Lysine, glutamate, asparagine and serine sit side by side with leucine and tyrosine on this largely helical surface of Cas2, a CRISPR-associated endoribonuclease from Campylobacter. A binder that covers such a patch has to replace the water around its polar groups with suitable partners while also fitting against its nonpolar ones. Here the candidate was a 90-residue helical minibinder, changed one swap at a time, with each mutant compared against the baseline, the best design up to that point. All structures and outcomes reflect how a prediction model saw the interface, and none was measured in a laboratory.

Target sequence: MNLIICYDIRSTKRRNKVSNLLESYGIRANYSVFELDIKESDYHLIKAQISKLIEPKSDKVLFYRICKTCLAKSESLGEGKIFNPLDTYI

Starting binder: MSAIVRALLEKALEDPAYRDRARAVFQNYLVASDDDEEARREADEVIAAAVPGVGEASDDQYDRALRIAKRLLRLLRRNSPDELREILRQ

The two are predicted to dock like this:
Amino acid sequence: MNLIICYDIRSTKRRNKVSNLLESYGIRANYSVFELDIKESDYHLIKAQISKLIEPKSDKVLFYRICKTCLAKSESLGEGKIFNPLDTYI
Amino acid sequence: MSAIVRALLEKALEDPAYRDRARAVFQNYLVASDDDEEARREADEVIAAAVPGVGEASDDQYDRALRIAKRLLRLLRRNSPDELREILRQ
């Protein structure tokens, strides 16, 4: 299954934990956006782990399931440094 | 791919017990508290088992164990064993 995961996490500590977890599963598409191609069992695990890492009163995480055909037709413009917002090396 | 990550991947492919332990240890390390010394010690031990004499070099910007954990887990999660062997041949 293909997922796009977007988050808005104000704490640098919590944000880094979530991004490190997601980097172990997939590819960073932007500062707070990841693309995953995973099994259903991994999806349940990721949701449970993210739930433990975030502060639900202030943090937001969105999980978009996308079909392979729709993903393949997706486009991007521009060029930028998208690995870790605090690290300009890439 | 770094030489350290390559060595870990080679060991994981040849030794299923090591692979299973490395997956569990690195997964726990990614979500563990920053002050969890046991999680860090176990991650360092798993790395040392594959690369004896891993020195102190090159961890001045980022936690080296963290970088290795993210990369190895992503390789194992996104690729079949045959795909991993092909990657290692490059």

The first swap, K70R in the binder's fourth helix, ranked far worse. Lys70 had lain against the target's Asn20 and Glu23, making a hydrogen bond to the former and a salt bridge to the latter. With arginine, the binder could no longer be placed reliably. Since the positive charge was preserved, the site probably also depended on the reach and compact tip of lysine.

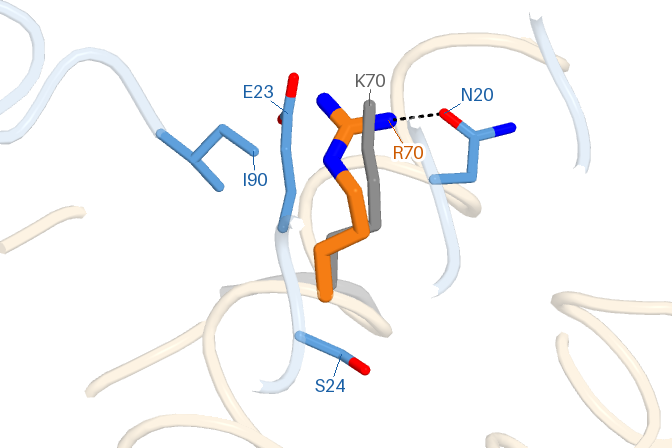
K70R is shown with the target's Asn20, Glu23, Ser24 and Ile90, with the old side chain in gray, the new one in orange and target residues in blue. Only one of the repeated predictions is pictured each time, with dashes for its possible hydrogen bonds; some don't hold up in repeat predictions, and the text doesn't count them.

V31T, in the second helix, left the ranking about where it was. Valine had only grazed the target's Leu21, Gln49 and Leu53, and the similarly shaped threonine settled against Leu53. The salt bridge from binder Asp34 to target Lys13 disappeared with no evident net cost. Valine was retained.

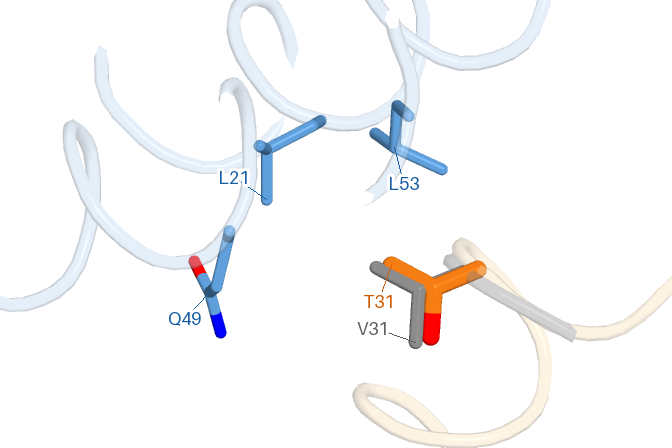
V31T is shown beside the target's Leu21, Gln49 and Leu53.

With R77K, in the fourth helix, the modelled interaction got much weaker. Arg77 had hydrogen-bonded to the target's Ser24 while resting against Tyr25, and the mutant gave no trustworthy arrangement of the complex. Lysine is shorter and lacks arginine's flat guanidinium group, so it may have been unable to serve both the hydroxyl and the aromatic ring.

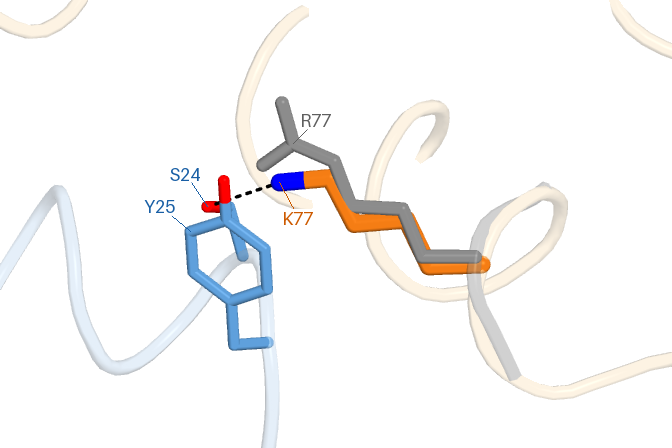
R77K is shown with the target's Ser24 and Tyr25.

A32L, in the loop after the second helix, came out behind in the prediction. Like alanine, leucine hydrogen-bonded through its backbone to the target's Lys17, and its larger side chain found no partner. Elsewhere, binder Gln27 lost its hydrogen bond to target Gln49, and binder Asp34 its bridge to Lys13. A hydrophobic group with nothing to cover may have unsettled the loop.

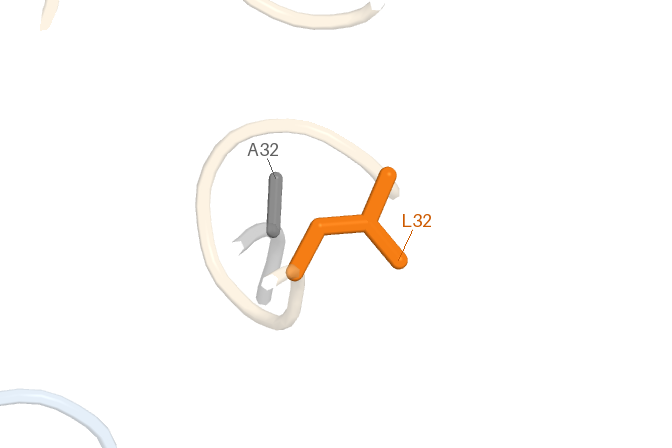
A32L is shown with no target residue near enough to be drawn.

K70E was predicted to bind far more weakly. The contacts of Lys70 with the target's Asn20 and Glu23 gave way to a complex too uncertain to interpret. Putting a carboxylate next to Glu23 would be expected to turn attraction into repulsion. Given the arginine result, however, charge was probably only part of what this position required.

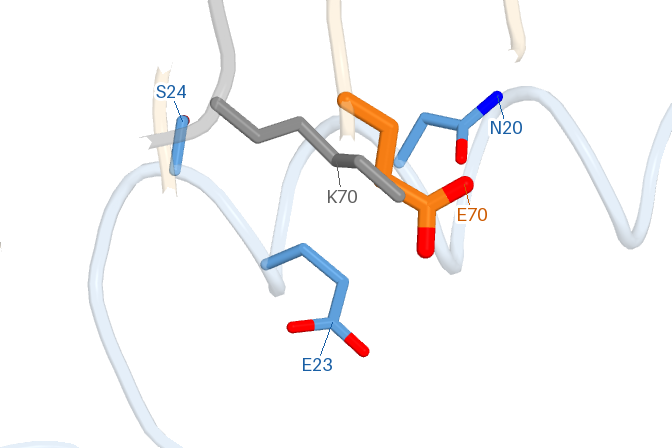
K70E is shown with the target's Asn20, Glu23 and Ser24.

The R74M mutant, altered in the fourth helix, ranked worse. Arg74 had lain across the target's Ser24 and Gly26, with a hydrogen bond to the Gly26 backbone and a main-chain bond to Ser24. Methionine still covered those residues and reached Ile27, but the hydrogen bonds were gone. Binder Arg77 gained a bond to target Tyr25, while binder Arg78 left Ile27. Nonpolar contact was apparently a poor substitute for polar pairing along this stretch of target backbone.

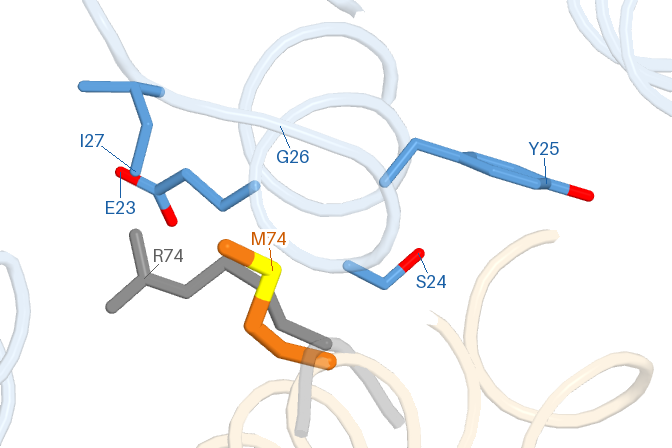
R74M is shown against the target's Glu23, Ser24, Tyr25, Gly26 and Ile27.

L30G, in the second helix, was predicted to diminish binding sharply. Leu30 had rested on the target's Asn20, and with glycine the model could not settle on a position for the binder. Glycine both removes the side chain and tends to destabilize helices, and either effect could have been responsible.

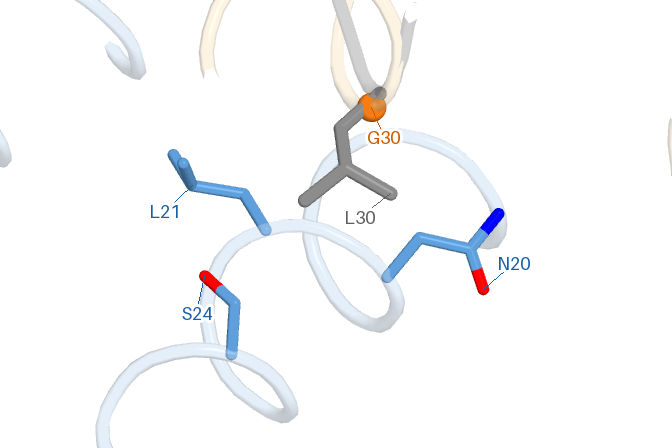
L30G is shown with the target's Asn20, Leu21 and Ser24.

A32R made no appreciable difference to the prediction and was not kept. The backbone hydrogen bond to the target's Lys17 survived, although the swap brought a positive charge close to that lysine. Because the loop tolerated a long, charged side chain here, size alone was unlikely to explain the leucine result.

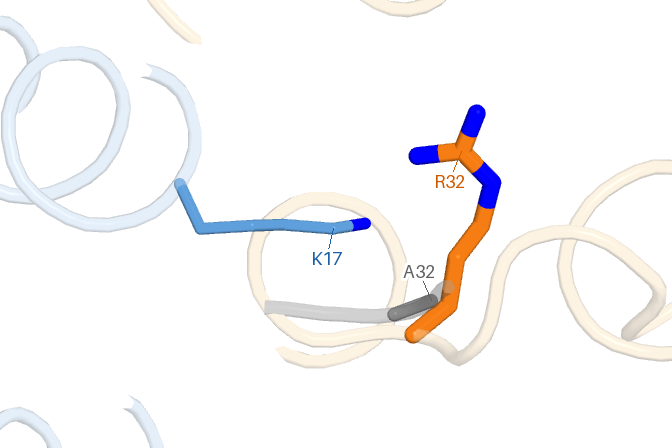
A32R is shown next to the target's Lys17.

At the next loop position, S33W weakened the modelled interaction. Serine had hardly reached the target's Lys17, whereas tryptophan pressed against both Lys17 and Leu53. Meanwhile, binder Asp34 lost its bridge to target Lys13, and binder Arg74 no longer lay against Gly26. Accommodating the large ring may have shifted the binder enough to cost more than the added contact returned.

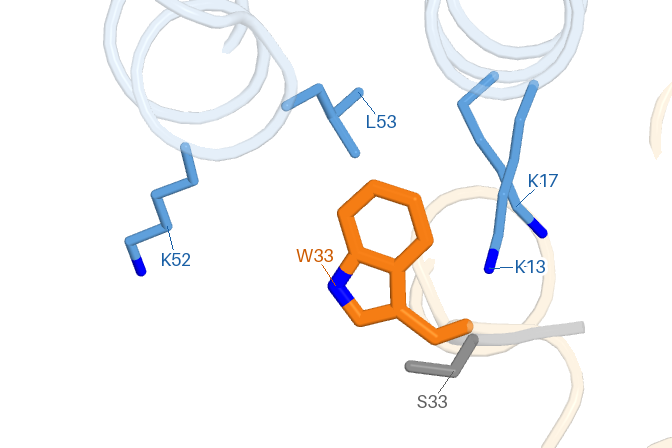
S33W is shown among the target's Lys13, Lys17, Lys52 and Leu53.

R78K, in the fourth helix, was predicted to bind more weakly. Arginine had leaned on the target's Ile27, while lysine instead hydrogen-bonded to the backbone of target Asp37. Binder Arg77 also gained a bond to Tyr25. These new bonds did not compensate, perhaps because the broader arginine covered this part of the surface better.

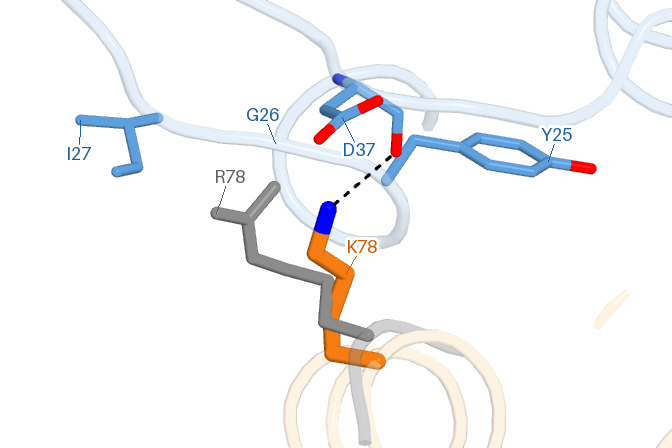
R78K is shown with the target's Tyr25, Gly26, Ile27 and Asp37.

Q27K, in the second helix, fell far behind in the prediction. Gln27 had hydrogen-bonded to the target's Gln49, and the lysine mutant yielded no dependable binding geometry. Losing that bond need not have been the whole cause, since A32L had lost it with a milder penalty. A charge near the target's Leu21 and Tyr25 may have been harder to accommodate than a neutral amide.

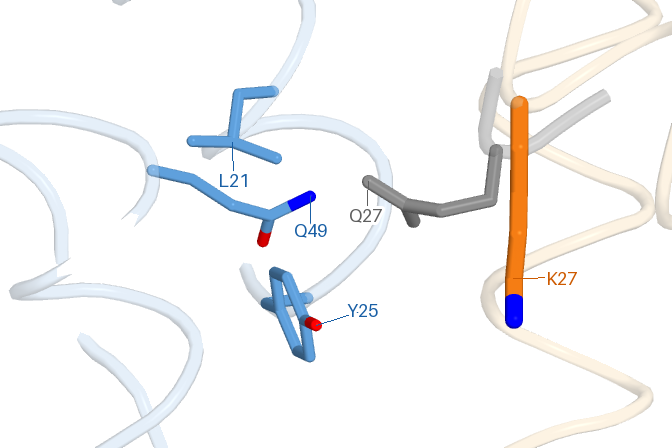
Q27K is shown with the target's Leu21, Tyr25 and Gln49.

Y62Q, in a loop ahead of the fourth helix, ranked level with the baseline. Neither tyrosine nor glutamine touched the target consistently, which fitted the lack of an effect. The starting design remained the baseline.

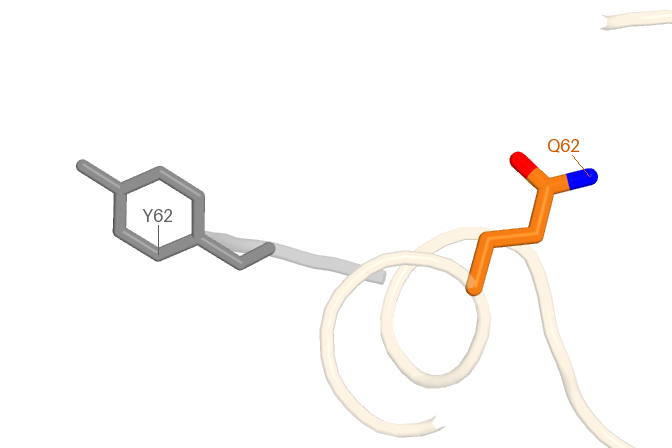
Y62Q is shown with the old binder laid onto the new pose and no target residue close enough to be drawn.

The loop swap S33D was predicted to boost binding. Where serine had merely brushed the target's Lys17, aspartate formed a salt bridge with it. Binder Leu30 gained a backbone hydrogen bond to target Asn20, and binder Arg78 bonded to the backbone of Tyr25. In exchange, the binder gave up the links from its Gln27 to Gln49, its Ala32 to Lys17 and its Asp34 to Lys13. A short acid seemed to suit this lysine better than tryptophan's bulk had, though the wider rearrangement may have contributed too. This mutant became the baseline.

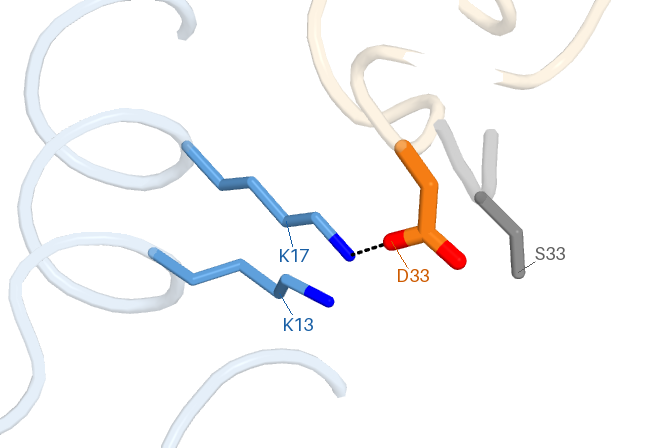
S33D is shown with the target's Lys13 and Lys17.

Added to that design, L30I came out ahead in the prediction. Isoleucine kept both the backbone hydrogen bond and the side-chain contact that leucine had made with the target's Asn20. The differences lay further away, where binder Arg74 picked up a main-chain bond to target Ser24 and binder Arg78 came to rest against Thr88. The local contacts did not explain the gain, but branching closer to the backbone may have adjusted how the two helices sat on the target. The baseline now carried both S33D and L30I.

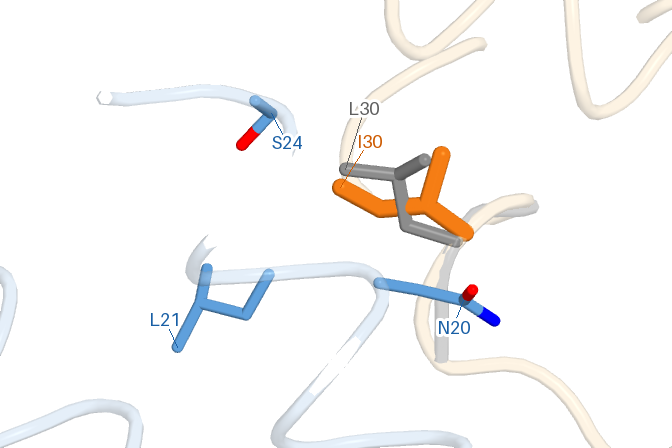
L30I is shown with the target's Asn20, Leu21 and Ser24.

Y18F, in the second helix, left predicted binding essentially unchanged. The ring had no lasting contact with the target, with or without its hydroxyl. Binder Arg78 slipped off target Thr88, suggesting that this contact mattered little by itself. Tyrosine stayed.

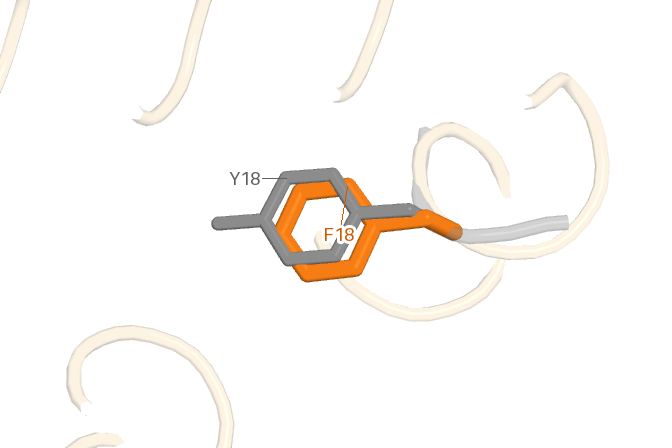
Y18F is shown without target residues, as none lay close enough to be drawn.

E10R, in the first helix, ranked about the same as the baseline and was set aside. Neither side chain engaged the target steadily, so reversing the charge had no direct partner to attract or repel.

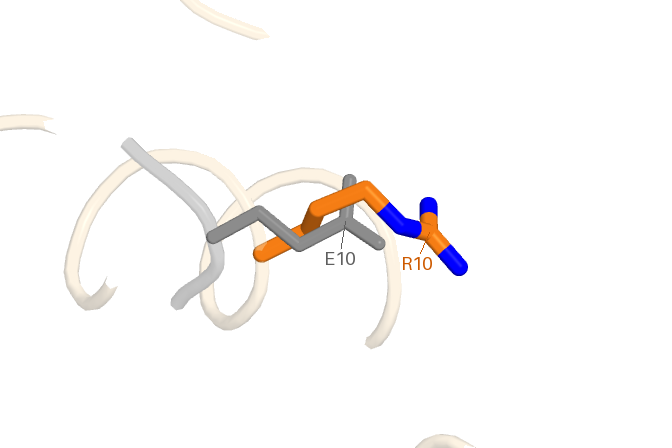
E10R is shown with no target residue within drawing range.

R71P was predicted to bind much more weakly. In the baseline, Arg71 of the fourth helix lay against Ile90, the target's last residue, and hydrogen-bonded to its backbone. Proline made no stable contact, and binder Arg78 also lost its bond to the backbone of target Tyr25. Proline cannot donate the backbone hydrogen bond that a helix needs, so distortion of this heavily engaged helix may have mattered as much as the missing arginine.

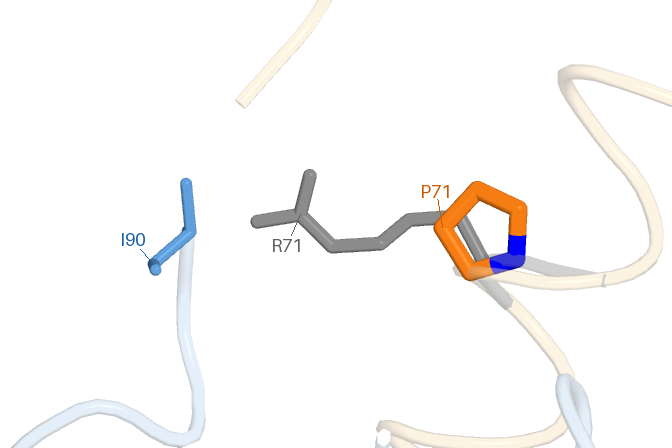
R71P is shown with the target's Ile90.

For A32Y, the modelled interaction got weaker. Alanine by then made only glancing contact with the target's Lys17, and tyrosine did no more, so the contacts did not account for the decline. Together with the leucine and arginine mutants on the earlier baseline, it hinted that this loop position disliked large hydrophobic groups more than length as such.

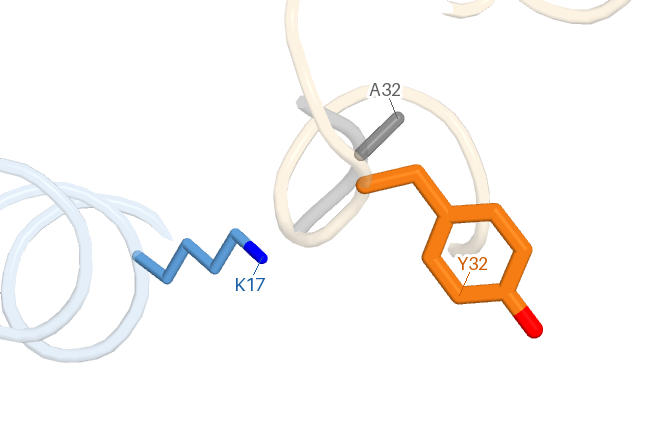
A32Y is shown next to the target's Lys17.

The best design overall was the starting binder with S33D and L30I. It ranked far better than the start, and its interface was predicted with confidence.

Final binder: MSAIVRALLEKALEDPAYRDRARAVFQNYIVADDDDEEARREADEVIAAAVPGVGEASDDQYDRALRIAKRLLRLLRRNSPDELREILRQ

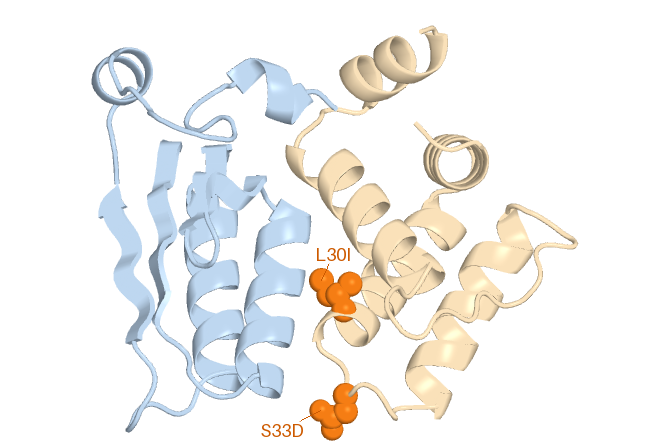
The final complex is shown with the target in pale blue, the binder in pale orange and the side chains that differ from the start as orange spheres.

For this target, the predictions favored a binder whose fourth helix presented specific basic side chains to the stretch from Asn20 to Gly26. On the binder, that meant Lys70 facing Asn20 and Glu23, Arg74 along the backbone around Ser24, Arg77 against Ser24 and Tyr25, and Arg78 reaching Tyr25 and Thr88. Binder Arg71 held the target's Ile90, although only proline was tested in its place. Binder Leu66, Leu73 and Ile87 lay against the target's Asn20, Ser24 and Tyr89 respectively, but were never varied.

On the second helix and the following loop, the predictions favored a branched hydrophobic residue at binder position 30, with isoleucine ahead of leucine, and aspartate at 33 to pair with the target's Lys17. Position 31 accepted valine or threonine beside target Leu53, position 32 accepted alanine or arginine, and the neutral glutamine was preferred to lysine at 27. The swaps at 10, 18 and 62, which lacked steady target contacts, changed little.

The predictions argued against exchanging lysine and arginine at binder positions 70, 77 or 78, placing an acid opposite the target's Glu23, or trading the hydrogen bonds of Arg74 for nonpolar contact. They also disfavored large hydrophobic groups at 32 and 33, and glycine or proline at the interface positions where each was tried in a helix.